# A minibinder against ribosomal protein bL20

The starting design is a 91-residue helical minibinder that rests two helices against large ribosomal subunit protein bL20 from Thermomicrobium roseum.

Target sequence: MVRVKRGVTKHRRHKKILELAKGYQLGRSKLYRHANEAVLKALRYQYRDRRARKRDFRRLWIIRINAAARQHGMPYRDFIHGLKQAGVEVDRKMLADLAVHDPSAFGQLVEVARRAL

Starting design: NKMAKPAARELIRFLEVALGGEPKLLSEAVGIVERLIENPTAETIEEAKEAIIALTREYLGDSQKAKDTIVVVTIQAYNIKNAWEKDVENQ

Predicted structure:
Amino acid sequence: MVRVKRGVTKHRRHKKILELAKGYQLGRSKLYRHANEAVLKALRYQYRDRRARKRDFRRLWIIRINAAARQHGMPYRDFIHGLKQAGVEVDRKMLADLAVHDPSAFGQLVEVARRAL
Amino acid sequence: NKMAKPAARELIRFLEVALGGEPKLLSEAVGIVERLIENPTAETIEEAKEAIIALTREYLGDSQKAKDTIVVVTIQAYNIKNAWEKDVENQ
Repeated sequence: MVRVKRGVTKHRRHKKILELAKGYQLGRSKLYRHANEAVLKALRYQYRDRRARKRDFRRLWIIRINAAARQHGMPYRDFIHGLKQAGVEVDRKMLADLAVHDPSAFGQLVEVARRAL
Repeated sequence: NKMAKPAARELIRFLEVALGGEPKLLSEAVGIVERLIENPTAETIEEAKEAIIALTREYLGDSQKAKDTIVVVTIQAYNIKNAWEKDVENQ
């Protein structure tokens, strides 16, 4: 990796000009508009990132549920179908959390699903 | 009660599937959930869970149906508590 030192004189001159411009600032409108545009751009990226993150978490939860259910001899699809047949409506996050934090309770739930098939 | 109420109705739907052959037990258990919906708190959710479990054991003993019902009621009560906590956060 090659490092290239950049001219310090140009950076100091640019910084000095910016400091003088602050002293003669004609109004909040110009700085506010640029800051507002940056905030609007960041908000658009945050919104898109939150939606993508939700899909990624759901995929992770399903992977965890499938692994746990297969340890009890049942693939994910059969587990979900059995729960539906038993009238059990629980979201994937809770099922994944249960698989990690209370494997005994998860195993009992797998047997509930198995009996409902 | 934007999230807690639908979660409690999920429990009612489960009870209807699981306890449909036990009309007295079903009626009593659903009544407990309906009263819970009117005033959900961490305390009333726990009390409703324990009451439904006790009723299930009273009517069905240590049967497999009782064991399965208790497992699901416990998990669904936790689901209701999580939903209620979100409602509280959104006030």

Binder helix 1 lies along the target's G87–D91 loop, where binder R13 forms a salt bridge with target E89. Binder helix 4 covers a hydrophobic patch made of target V88, M94, L98, L109 and V112, and its D68 pairs with target R115. All structures and effects on binding described here are computed rather than measured. Mutations always refer to the binder, and each candidate is built on the running best, initially the starting design.

## The target loop and the hydrophobic patch

Candidate 1 combines Q64D and Q76L. Binder Q64 rests against target R115, while Q76 hydrogen-bonds to the backbone of target E89. The pair is strongly disfavored by the calculation, and no reliable bound arrangement emerges. Leucine cannot make that hydrogen bond, which may matter, but the two effects cannot be separated.

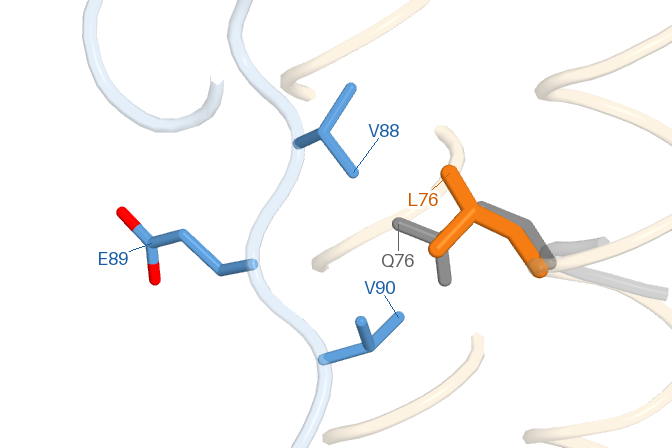
Q76L beside target V88, E89 and V90, with the old side chain gray, the new one orange and target residues blue. Dashes in these pictures mark polar contacts in a single prediction; some don't hold up in repeat predictions, and the text doesn't count them.

Candidate 2 tries Q76N at the same backbone contact, along with V17K, which replaces a valine touching target A86 and G87. It is expected to be a far weaker binder. K17 hydrogen-bonds to the backbone of target Q85, but N76 has no stable partner, and the R13 salt bridge disappears. Asparagine may be too short to reach the loop.

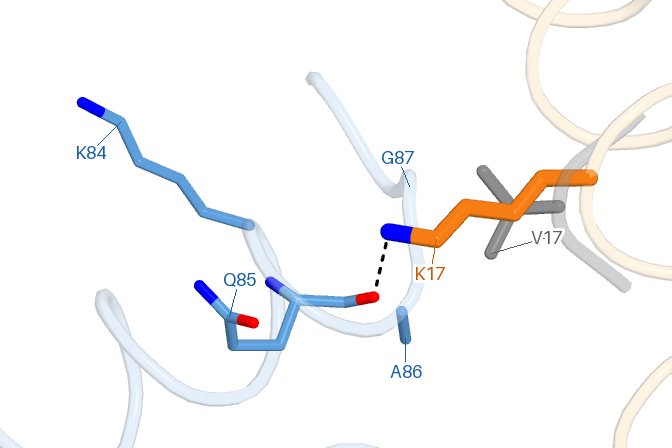
V17K beside target K84, Q85, A86 and G87.

Candidate 3 makes I75F and N79Q. Binder I75 sits against target L98 and L109, and N79 against target M94. Together the mutations are predicted to improve binding, and this becomes the running best. F75 keeps the old contacts and adds target V88, M94 and L95, while Q79 stays on M94. Fuller packing of the patch plausibly outweighs the loss of the R13 and Q76 bonds to target E89.

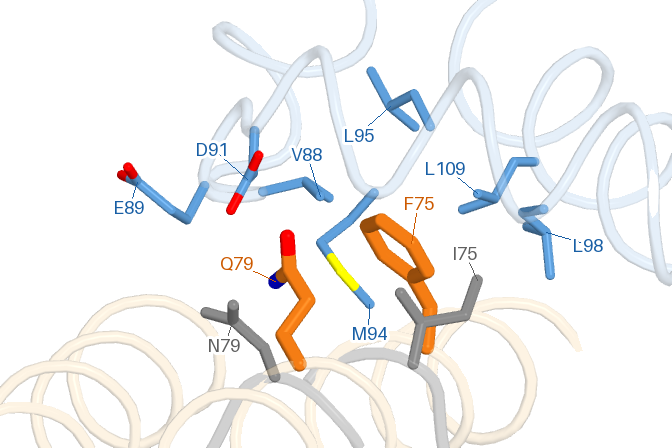
I75F and N79Q among target V88, E89, D91, M94, L95, L98 and L109.

## The rim of the interface

Candidate 4 pairs V17K with K86E. Binder V17 now touches only target G87, and K86 lies near the like charge of target K93. Predicted binding is essentially unchanged, so neither mutation is kept. K17 reaches the target's Q85 backbone, E86 finds no lasting partner, and binder F14 leaves target V88. Small gains and losses may cancel.

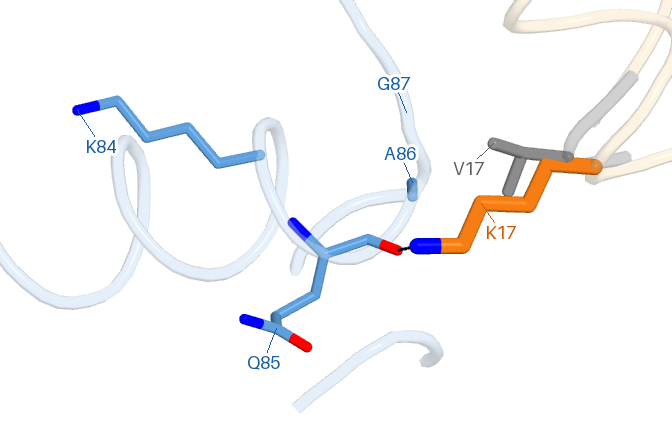
V17K near target K84 through G87.

Candidate 5 joins K86E, again near target K93, to W84Y, where the tryptophan has no regular target contact. The calculation has no real preference, and the running best stands. Y84 stays off the target, while E86 forms a salt bridge with K93. Such a peripheral pair may be worth little because water competes for both charges.

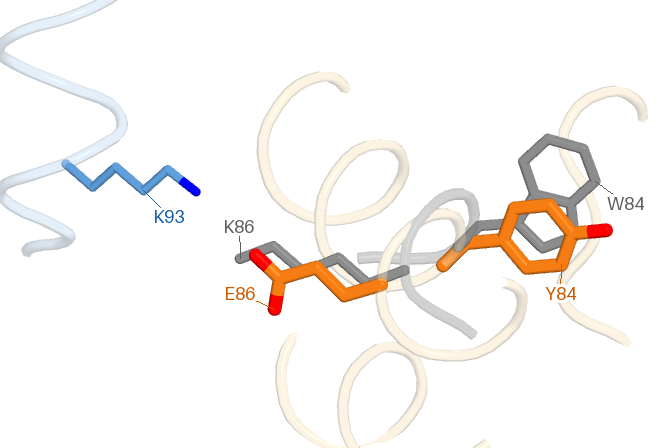
K86E and W84Y, shown with target K93.

Candidate 6 combines V17K, next to target G87, with L55K, which replaces a helix 3 leucine outside the interface. Binding is expected to stay about the same, and neither is carried forward. K55 makes no stable target contact. K17 again bonds to the target's Q85 backbone, so that bond appears to add little by itself.

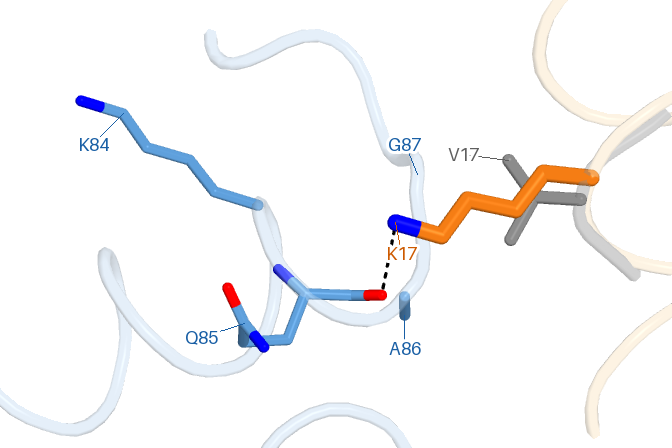
V17K alongside target K84, Q85, A86 and G87.

## The middle of binder helix 4

Candidate 7 makes A66G and F75L. Binder A66 has no consistent target contact, whereas F75 spans the hydrophobic patch. This candidate is disfavored by the calculation and set aside. L75 misses target V88 and L95, and binder V71 and V72 both lose target V112. The smaller side chain probably underfills the patch, although glycine could also destabilize the helix.

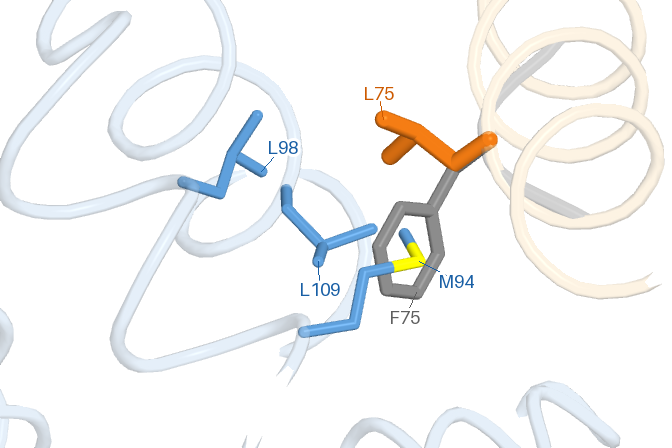
F75L with target M94, L98 and L109, the old binder superimposed on the new pose.

Candidate 8 replaces the same ring through F75V and adds V17I beside target G87. The combination is predicted to impair binding and is dropped. V75 touches target V90, M94 and L109 but gives up V88, L95 and L98, while I17 only grazes the target. As with leucine, the likely cost is poorer coverage of the patch.

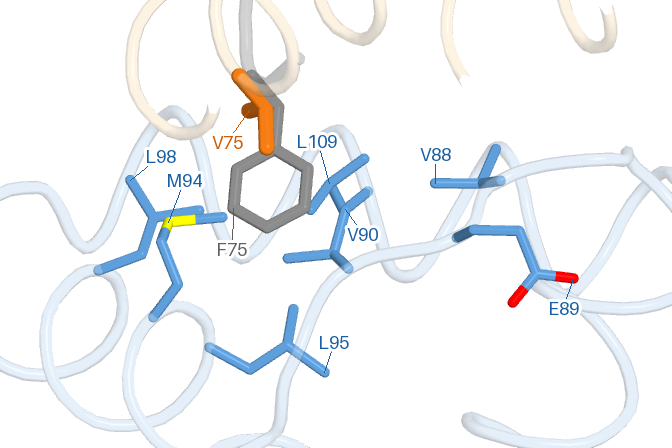
F75V among target V88, E89, V90, M94, L95, L98 and L109.

Candidate 9 carries V17R and Q79Y, at residues touching target G87 and M94 respectively. It is expected to be a weaker binder, so the running best holds. R17 hydrogen-bonds to the target's G87 backbone and Y79 to target D91, but binder F14 loses its packing on the loop and V72 loses target V112. The bulkier residues may gain their bonds at the expense of neighboring contacts.

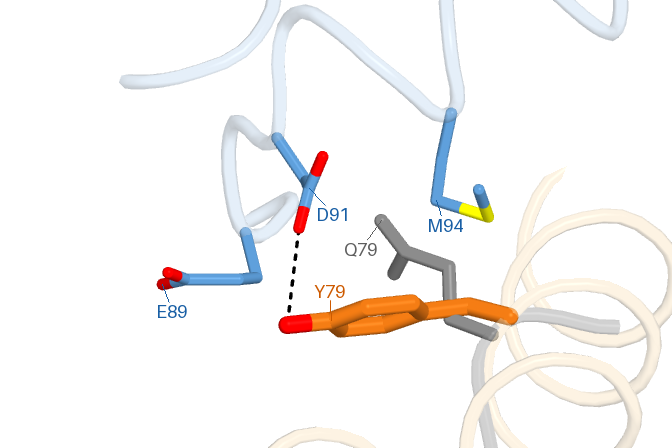
Q79Y beside target E89, D91 and M94.

Candidate 10 introduces V72Y and Y78L. Binder V72 nestles against target V88 and V112, while Y78 touches target M94 and hydrogen-bonds to D97. The calculation heavily disfavors the pair, and it is discarded. With no dependable model of the complex, contacts cannot explain why. Tyrosine may not fit the valine's space, though losing Y78 could contribute.

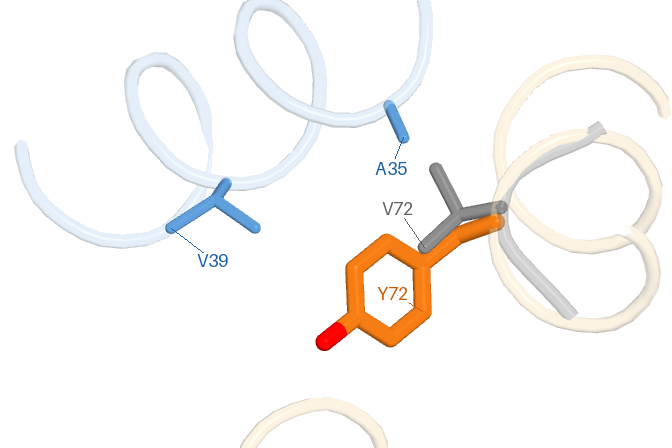
V72Y with target A35 and V39, the old binder superimposed on the new pose.

## Around the loop and its flanking helices

Candidate 11 puts V17K together with N82G. The valine contacts target G87, and the asparagine lies against target M94. This one is slightly favored by the calculation and becomes the running best. K17 bonds to the target's Q85 backbone, G82 only brushes M94, and binder Q79 gains hydrogen bonds to the backbone of target E89 and D91. Since V17K brings no gain in earlier pairings, removing the side chain at 82 may be what helps, perhaps by letting Q79 settle against the loop.

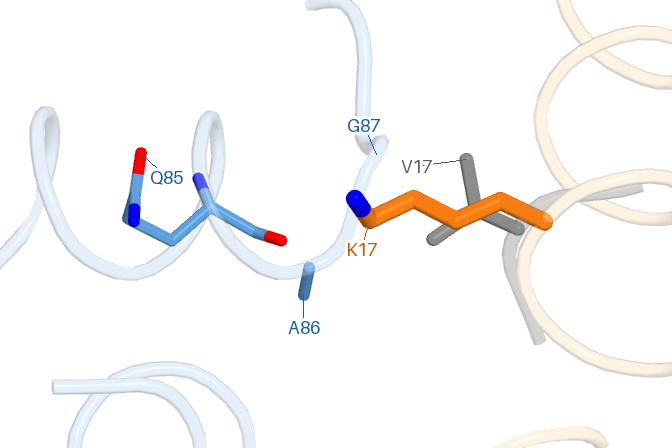
V17K beside target Q85, A86 and G87.

Candidate 12 makes V71S and Q79Y. Binder V71 covers target Q108, L109 and V112, and Q79 holds the loop backbone. Binding is predicted to be severely impaired, and neither mutation stays. S71 hydrogen-bonds to Q108 but loses the packing, while Y79 lies against target E89 and D91 without bonding to their backbone. Either loss could account for the drop.

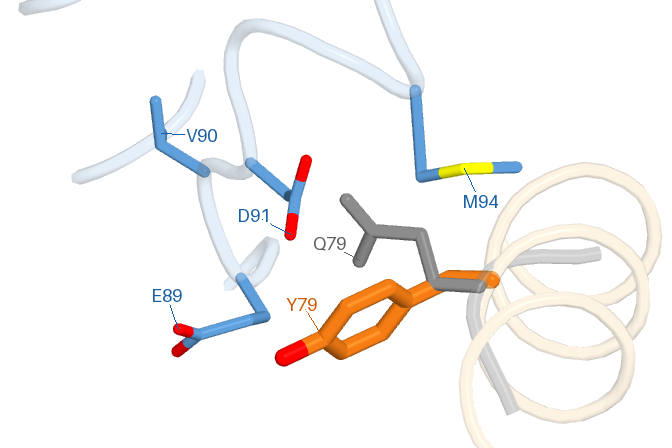
Q79Y near target E89, V90, D91 and M94.

Candidate 13 tries V71I on the same target surface, plus M3R, where methionine has no persistent target contact. The calculation is indifferent, leaving the running best in place. I71 keeps the valine's partners and R3 stays clear of the target. Position 71 seems to tolerate a little more bulk if it remains hydrophobic.

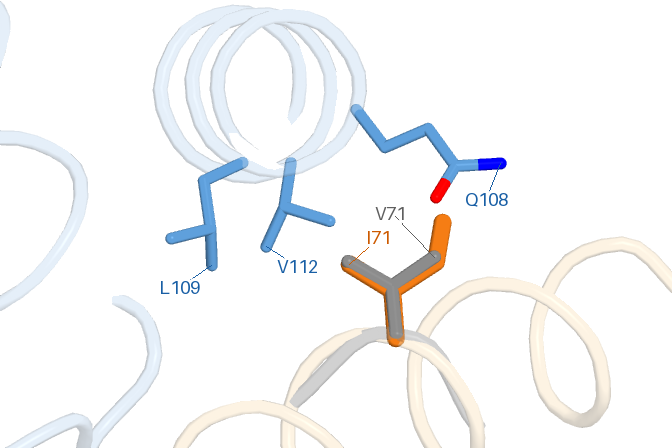
V71I against target Q108, L109 and V112.

Candidate 14 brings in Q76K and Y78K. Binder Q76 now only skims the loop, while Y78 contacts target M94 and L98 and bonds to D97. Expected binding hardly moves, and the pair is not adopted. K76 hydrogen-bonds to the target's E89 backbone and the R13 salt bridge returns, perhaps compensating for K78 keeping only M94. Unlike leucine or asparagine, lysine at 76 offers both length and a hydrogen-bond donor.

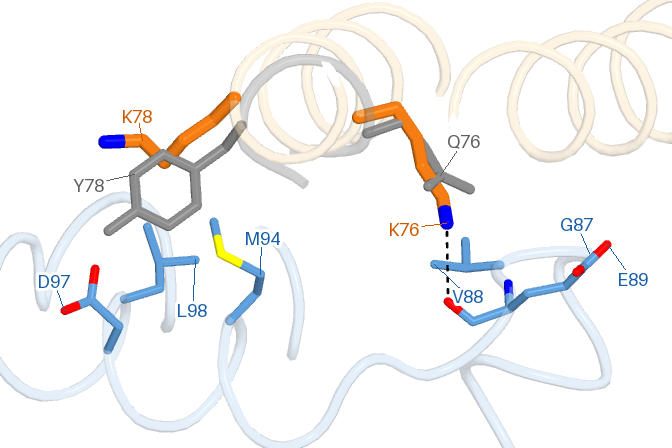
Y78K and Q76K with target G87, V88, E89, M94, D97 and L98.

Candidate 15 combines E10A and K86E. Each old residue faces a like charge: binder E10 lies against target E89, and binder K86 near target K93. The pair is predicted to improve binding slightly and is kept. A10 still touches E89, which regains its bonds with binder R13 and Q76, while E86 has no stable partner. Given the earlier neutral candidates containing K86E, relief of repulsion at position 10 is the likelier cause, though it is not isolated.

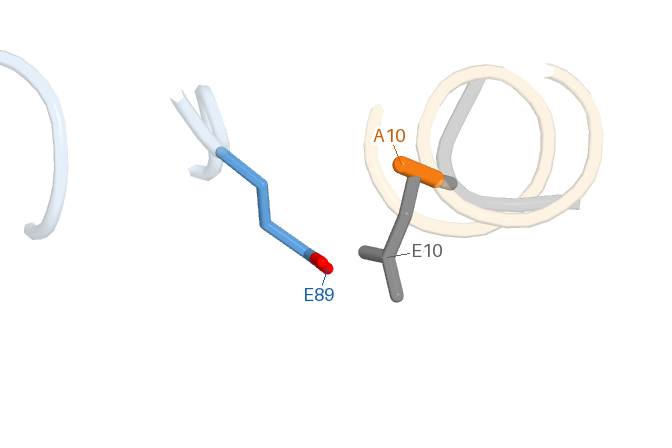
E10A beside target E89.

## The interface as a whole

Candidate 15 is the overall best, carrying E10A, V17K, I75F, N79Q, N82G and K86E. Its interface is modelled with confidence, and it is expected to be a far stronger binder than the start.

Final design: NKMAKPAARALIRFLEKALGGEPKLLSEAVGIVERLIENPTAETIEEAKEAIIALTREYLGDSQKAKDTIVVVTFQAYQIKGAWEEDVENQ

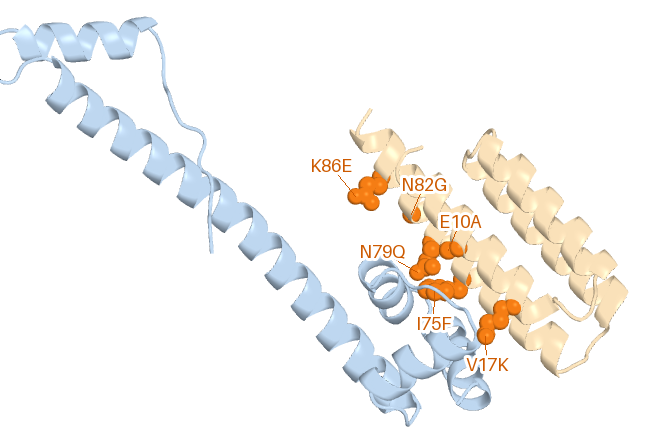
The final complex, with the target pale blue, the binder pale orange and side chains that differ from the start as orange spheres.

The predictions favor a hydrophobic center on binder helix 4: an aromatic ring at 75 over target V88, L95, L98 and L109, valine or isoleucine at 71, and a compact valine at 72. Beside it, they favor long, flexible hydrogen-bond donors for the target loop's backbone, namely glutamine or lysine at 76 and glutamine at 79. A small neutral residue at binder position 10 appears to help R13 pair with target E89. Binder F14 on the loop and D68 opposite target R115 are retained but untested, while binder positions 3, 55, 84 and 86 seem to matter little.

The changes to avoid in the binder, each seen only alongside another mutation, are smaller side chains at 75, serine at 71, tyrosine at 72 or 79, and leucine or asparagine at 76. On this target, the predictions generally do not reward a new hydrogen bond that costs hydrophobic packing.